# Side-chain changes in a minibinder against a nematode metalloendopeptidase

The starting design was a 93-residue helical minibinder, modelled against a metalloendopeptidase from Rhabditida, possibly a single domain of the enzyme.

Target sequence: MLEANEKRTCIVRRIVQHELLHVIGLWHEHMRHDRDDYIKIHYENVRENHLNQNFRKLSPSEVTTYNVPYDYRSVMHYGARAFTKNGKITIETLDPKFQDIIGKSEGATPSDYRKVCEIYS

Starting binder: SLERMRRLLIQYLDMVLRIVDEENEEYKRTTKEKGLKNPERDRKMANAVSKIKTELRKFKKRVENKELSEKELIDISEEPEEWLEKFLKKVLQ

Modelled complex:
């Protein structure tokens, strides 16, 4: 439904902010070169046409961690079922308390802004 | 009715346009306050905001001129955030 409300406004703001941060150089958090220390990708559950584009790990030459720790709450982090083809999780957090948190950020975190600063330092 | 759906979609697009402006102003305020201005990054942000607004206004004009098919209008109205995410990705690629 197209009806405006406070929740819809928040969702739209998250979408807009996410895409704009991507423009200025932030990649999706799960694509970090160190991501395997924090998440497990269930490749068998990912839609095949999205495996390379959306789930590959970026090389250290393509992205750096900027000495900023992995942030499960990042506005750039996919949710647990991103691009699922069968309804099962595609991203499992190794720290289980974050399993229901990923992909539900309400906006950019301090870590997101820190990475922006490091990219353009 | 289709006319009500068009009116609501126009209102939705106006809300998105307003939010894009708000996020751009927040970006400018935050970078200025923290002494983090950077010409290349700031230009990329400005260009992206400009391109998004241009394409949203073009799309809004198509809605106002009744140029969307009935199916397109219904599909967007049922899942507007899914449409928006795809729209922005396409505009910015």
């Amino acid at each position: 439904m197209l009806e405006a409300n406070e929740k819809r406004t928040c969702i739209v703001r998250r979408i807009v902010q996410h895409e704009l941060l991507h423009v200025i150089g932030l990649w999706h958090e799960h694509m970090r070169h160190d991501r395997d220390d924090y998440i497990k990708i269930h490749y068998e559950n990912v839609r095949e046409n999205h495996l390379n584009q959306n789930f590959r790990k970026l090389s250290p030459s393509e992205v750096t961690t900027y000495n900023v720790p992995y942030d499960y709450r990042s506005v750039m982090h996919y949710g647990a079922r991103a691009f699922t083809k069968n309804g099962k999780i595609t991203i499992e957090t190794l720290d289980p308390k974050f399993q229901d948190i990923i992909g539900k950020s309400e906006g950019a975190t301090p870590s997101d802004y820190r990475k922006v600063c490091e990219i353009y330092s | 009715s289709l006319e009500r759906m068009r009116r609501l979609l126009i209102q939705y697009l106006d809300m998105v346009l307003r939010i894009v402006d708000e996020e751009n102003e927040e970006y400018k305020r935050t970078t200025k306050e923290k002494g983090l201005k950077n010409p290349e990054r700031d230009r990329k942000m400005a260009n992206a905001v400009s391109k998004i607004k241009t394409e949203l206004r073009k799309f809004k004009k198509r809605v106002e001129n009744k140029e969307l098919s009935e199916k397109e209008l219904i599909d967007i109205s049922e899942e507007p955030e899914e449409w928006l995410e795809k729209f922005l990705k396409k505009v910015l690629q």

The binder lay across a mostly helical surface. Its helices 1 and 4 covered target V12, I15 and V16, with salt bridges to target R8, R13 and E19. Helix 2 and the preceding loop met target L20, V23, I24, C117 and Y120, while binder S77 and P80 lay against the target's N-terminus.

All structures and outcomes here were computed, and none came from an experiment. Each variant was made from, and compared with, the baseline, meaning the best design up to that point.

## 1. E85K

With E85K, the binder was predicted to rank alongside the baseline. Binder E85, in helix 4, had sat close to the like-charged target E19, whereas the lysine packed on target I15. Removing the apparent repulsion brought no clear benefit, and the mutation was not kept.

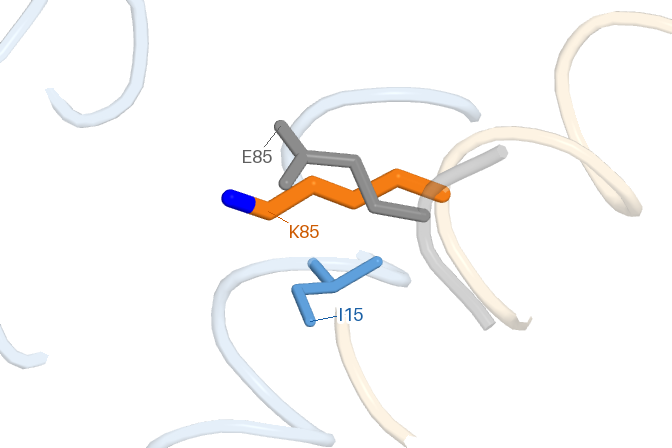
Binder mutation E85K beside target I15, with the old side chain in gray, the new one in orange and the target residue in blue. The close-ups each come from a single predicted structure, whose polar contacts are dashed; the text goes by what most predictions agree on, which may be fewer bonds.

## 2. N24G

Once N24G was made, the modelled interaction was preserved. Neither residue at this helix 1 position touched the target consistently, although binder I19 gained contact with target T9. Glycine can destabilize a helix, but no cost was evident, and the baseline stayed unchanged.

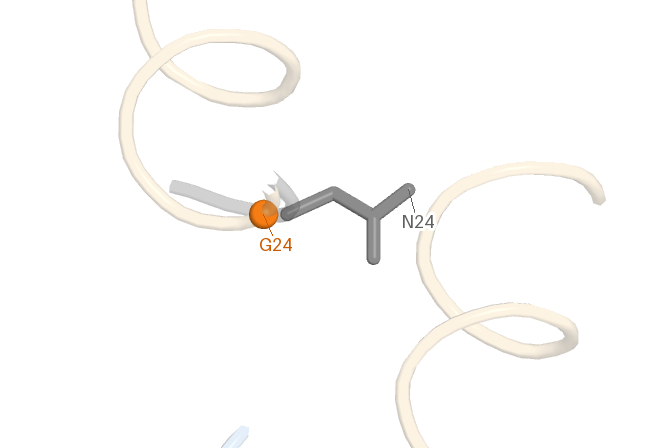
Binder mutation N24G, with no target residue close enough to be drawn.

## 3. E78L

For this binder, E78L was neutral for predicted binding and was not kept. Glutamate and leucine at this helix 3 position both only grazed target M1, probably leaving the hydrophobic side chain little to bury against.

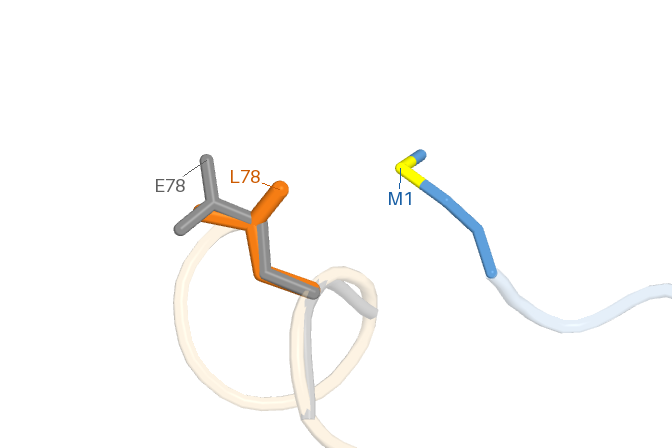
E78L near target M1, with the old binder laid onto the new pose.

## 4. S77I

The S77I variant ranked level with the baseline in the predictions. Binder S77, in helix 3, had packed on target L2 and formed a backbone-to-backbone hydrogen bond with target M1. Isoleucine held no lasting contact, and binder L8 and L9 also lost target L2, suggesting that this hold on the N-terminus contributed little. The serine stayed.

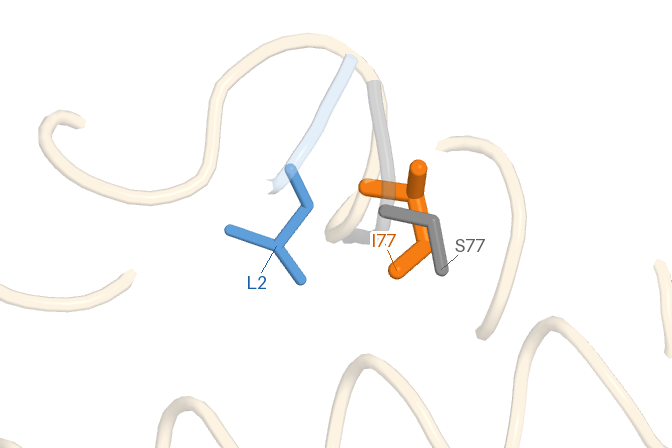
Binder mutation S77I and target L2.

## 5. P80E

Once P80E was made, the predicted interaction was severely undermined, and the mutation was discarded. Binder P80, near the start of helix 4, had packed on target L2. The variant could not be placed reliably on the target, so its contacts offered no explanation. Since other contacts with target L2 had proved dispensable, the proline may have mattered more for setting the shape of the helix.

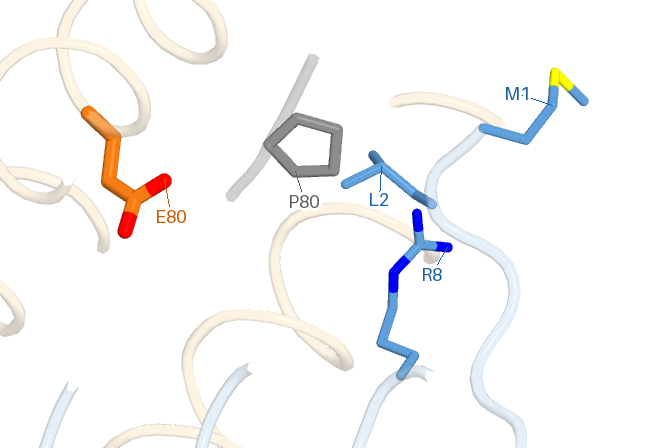
P80E with target M1, L2 and R8, the variant laid onto the earlier design's pose.

## 6. E23R

For this binder, E23R helped predicted binding. Binder E23, in helix 1, had formed a salt bridge with target R13 and a hydrogen bond with target Q17, while packing on target R13 and V16. Arginine kept that packing, lay against target Q17 and hydrogen-bonded to the backbone of target R13 and E106. Elsewhere, binder M15 lost contact with target R8.

The new backbone bonds may have outweighed the lost salt bridge, or glutamate may simply have suited the site poorly. This variant became the baseline.

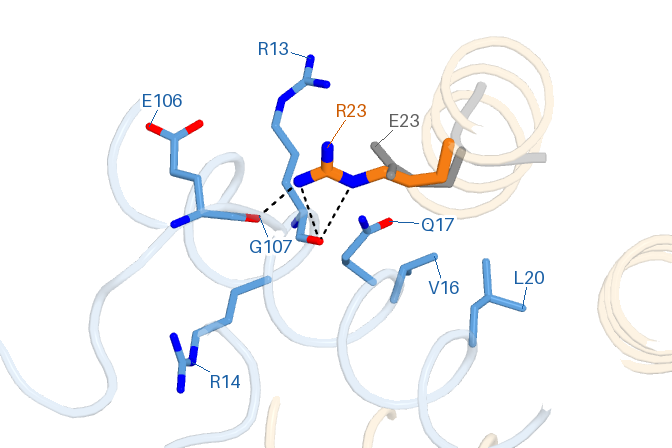
Binder mutation E23R among target R13, R14, V16, Q17, L20, E106 and G107.

## 7. R6A

With R6A, the binder was expected to bind about as well as the baseline. This helix 1 position made no persistent target contact before or after, consistent with the lack of effect. The mutation was not carried forward.

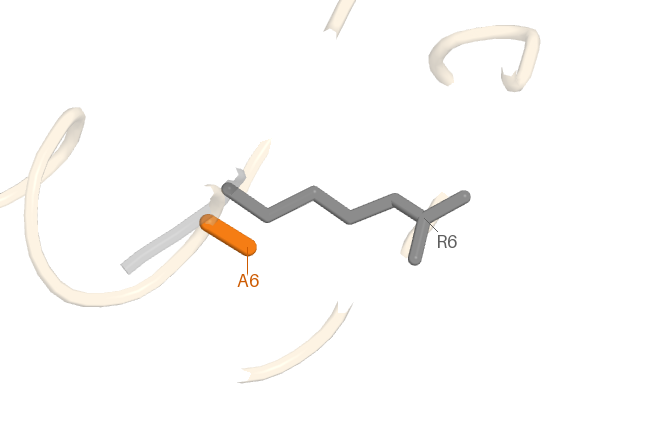
Binder mutation R6A, which has no target residue near enough to show.

## 8. E81Y/E85K

Once E81Y/E85K was introduced, the modelled interaction was greatly weakened, and the pair was dropped. Binder E81, in helix 4, had formed a salt bridge with target R8 and packed on target R8, I11 and I15, while binder E85 lay near target E19. No dependable arrangement emerged for the new complex.

E85K alone had been neutral in the starting design, which cast suspicion on E81Y. Tyrosine could not supply the salt bridge and may have crowded the site, but it was never tested alone.

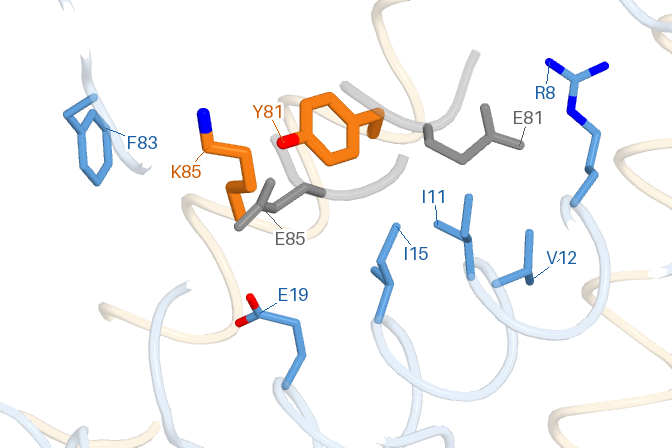
E81Y/E85K with target R8, I11, V12, I15, E19 and F83, the variant laid onto the earlier design's pose.

## 9. V49R/K89G

For this binder, V49R/K89G hindered predicted binding and was not kept. In helix 2, arginine packed on target L20 as valine had, but brought a charge to a hydrophobic patch. In helix 4, binder K89 had packed on target E19 and formed a salt bridge with it, whereas glycine scarcely reached it.

Binder M15 regained target R8 and binder I52 met target L20, while binder R23 came close to the like-charged target R13. The lost salt bridge was a plausible cause of the decline, although the two mutations were not separated.

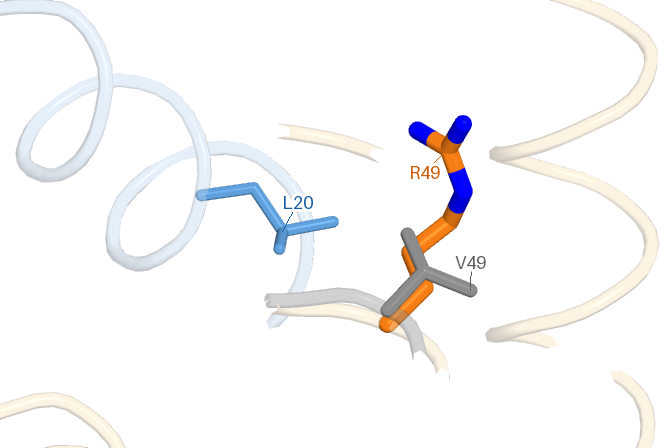
Binder mutation V49R against target L20.

## 10. Y12V/R23S

With Y12V/R23S, the binder was predicted to rank above the baseline. Both helix 1 side chains became smaller. Binder Y12 had packed on target L2, R8 and V12, whereas valine only brushed target R8. Serine gave up the arginine's backbone bonds and its packing on target R13 and V16, but lay against target Q17 and hydrogen-bonded to it.

Binder E26 gained hydrogen bonds to target Q17 and Y113, and binder M15 packed on target R8. Binder E22 lost its salt bridge with target R13, binder R41 lost target V116, and binder V49 loosened from target L20. Smaller side chains may have let helix 1 settle differently, though neither mutation could be credited alone. Both entered the baseline.

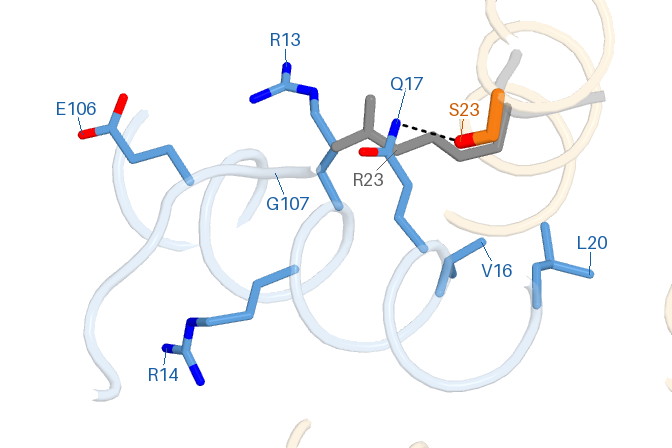
Binder mutation R23S among target R13, R14, V16, Q17, L20, E106 and G107.

## 11. R41P

Once R41P was made, the predicted interaction was strengthened. Proline, early in helix 2, packed on target I24 and Y120 as arginine had. Binder E40 now packed on target Y120, binder K44 hydrogen-bonded to it, and binder K34 reached target Y113, although binder E26 lost its bond to target Q17.

Proline is often accommodated in a helix's first turn, and its compact, nonpolar ring may have let neighbouring residues close around target Y120. This variant became the baseline.

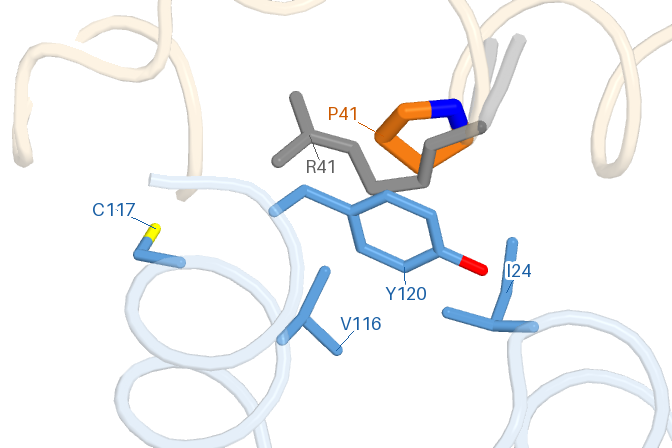
Binder mutation R41P with target I24, V116, C117 and Y120.

## 12. E85D

For this binder, E85D was neutral for modelled binding and was not retained. The shorter aspartate still placed a negative charge near target E19, so the local chemistry changed little.

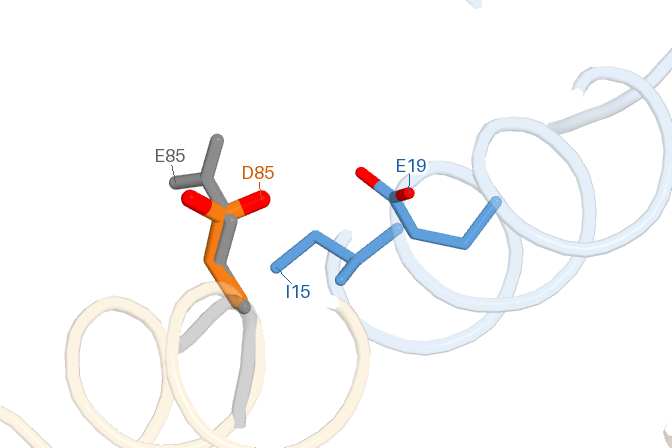
Binder mutation E85D beside target I15 and E19.

## 13. V16F/E85F

With V16F/E85F, the binder was predicted to rank alongside the baseline. Binder F16, in helix 1, packed on target V12 as the valine had, and binder F85 exchanged the like-charge pairing with target E19 for packing on target I15. Binder E81 gained packing on target R8, while binder M15 lost target T9. The added aromatic surface gave no net advantage, and neither mutation was kept.

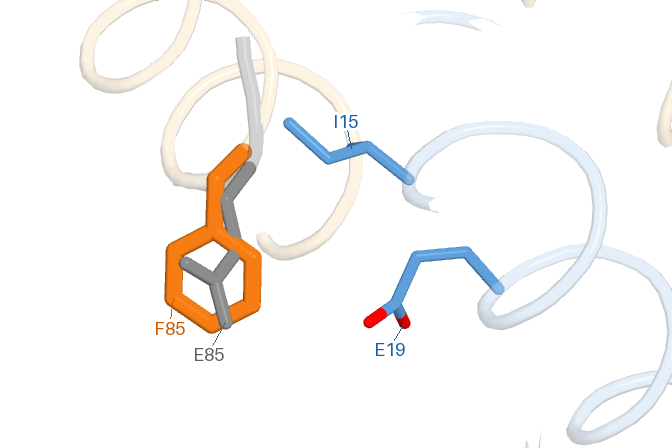
Binder mutation E85F beside target I15 and E19.

## 14. V16E/E40L

Once V16E/E40L was introduced, the computed interaction was preserved. Glutamate at binder position 16 still packed on target V12, and leucine at binder position 40 still packed on target Y120. Binder L8 gained target L2, and binder M15 lost target T9. Both positions kept their partners despite the change in polarity, suggesting loose requirements. The baseline did not change.

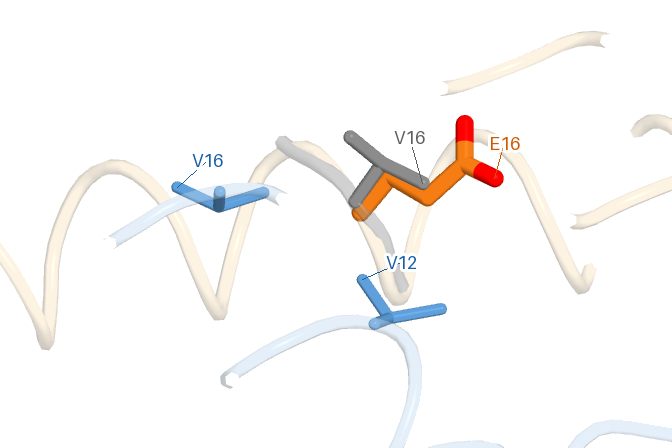
Binder mutation V16E with target V12 and V16.

## 15. V49W

For this binder, V49W had no clear effect on predicted binding and was not adopted. Binder V49 by now made only marginal contact with target L20, and tryptophan made no consistent target contact, so its bulk apparently went unused.

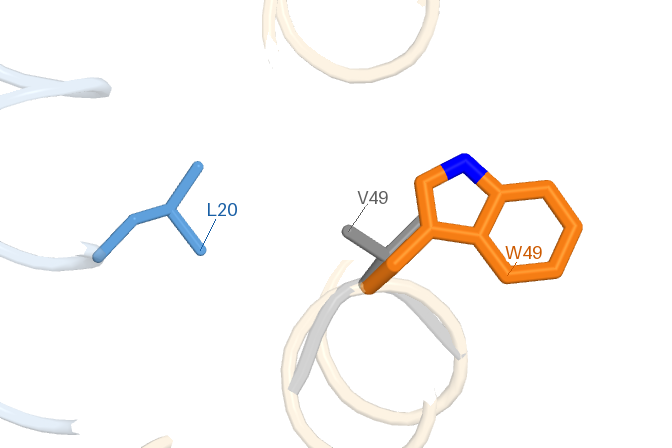
Binder mutation V49W near target L20.

## 16. V12Y/K34H

With V12Y/K34H, the binder was predicted to rank level with the baseline, and the pair was not kept. The restored tyrosine again packed on target L2, R8 and V12. In helix 1, histidine retained the lysine's packing on target R114 and C117 but lost target Y113. The result hinted that R23S had mattered more than Y12V in variant 10, although opposing effects here could have cancelled.

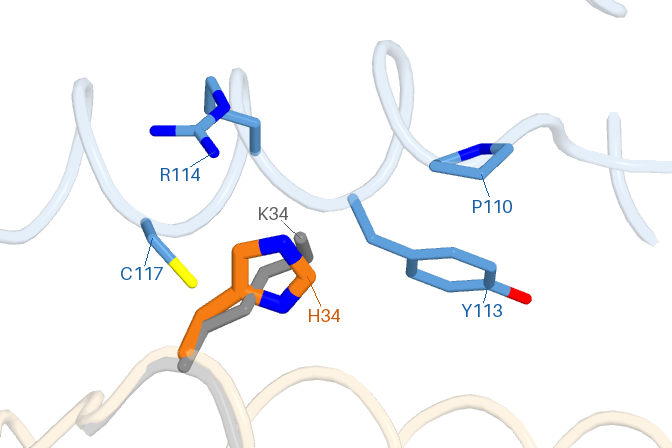
Binder mutation K34H with target P110, Y113, R114 and C117.

## The best design and what the target favored

The best design was variant 11, carrying Y12V/E23S/R41P relative to the start. It was predicted to bind far better than the starting design, with a confidently modelled interface.

Final binder: SLERMRRLLIQVLDMVLRIVDESNEEYKRTTKEKGLKNPEPDRKMANAVSKIKTELRKFKKRVENKELSEKELIDISEEPEEWLEKFLKKVLQ

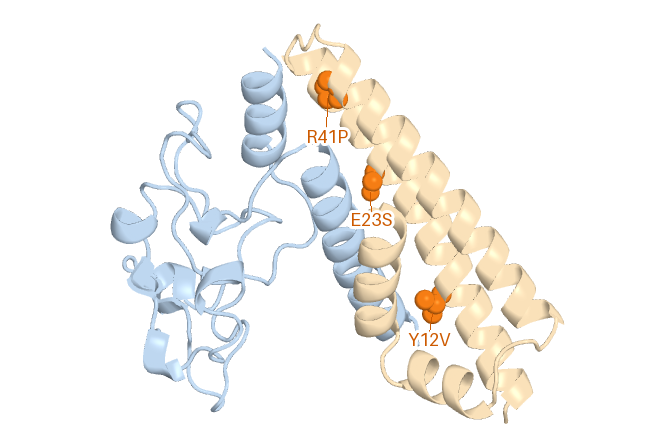
The final complex, with the target in pale blue, the binder in pale orange and the side chains that differ from the start as orange spheres.

The favored model covered target V12, I15, V16, L20, V23 and I24 with nonpolar side chains, including binder I19, V20, M45, A48, I52, L84, L88 and L92, although these were not themselves mutated. Binder E26, Y27, T30 and K34 gathered around target Y113, and binder L36, N38, E40 and K44 around target Y120.

The predictions favored a compact proline at binder position 41, against target I24 and Y120. At position 23 they preferred arginine to glutamate, and then, together with Y12V, a small serine hydrogen-bonded to target Q17. They also favored keeping binder P80 and, on the evidence of paired mutations only, an acid at position 81 for target R8 and a base at position 89 for target E19. The changes they argued against were P80E, E81Y/E85K and V49R/K89G. Added hydrophobic bulk at binder positions 16, 49, 77, 78 and 85 brought no predicted gain, nor did removing the like charge at position 85.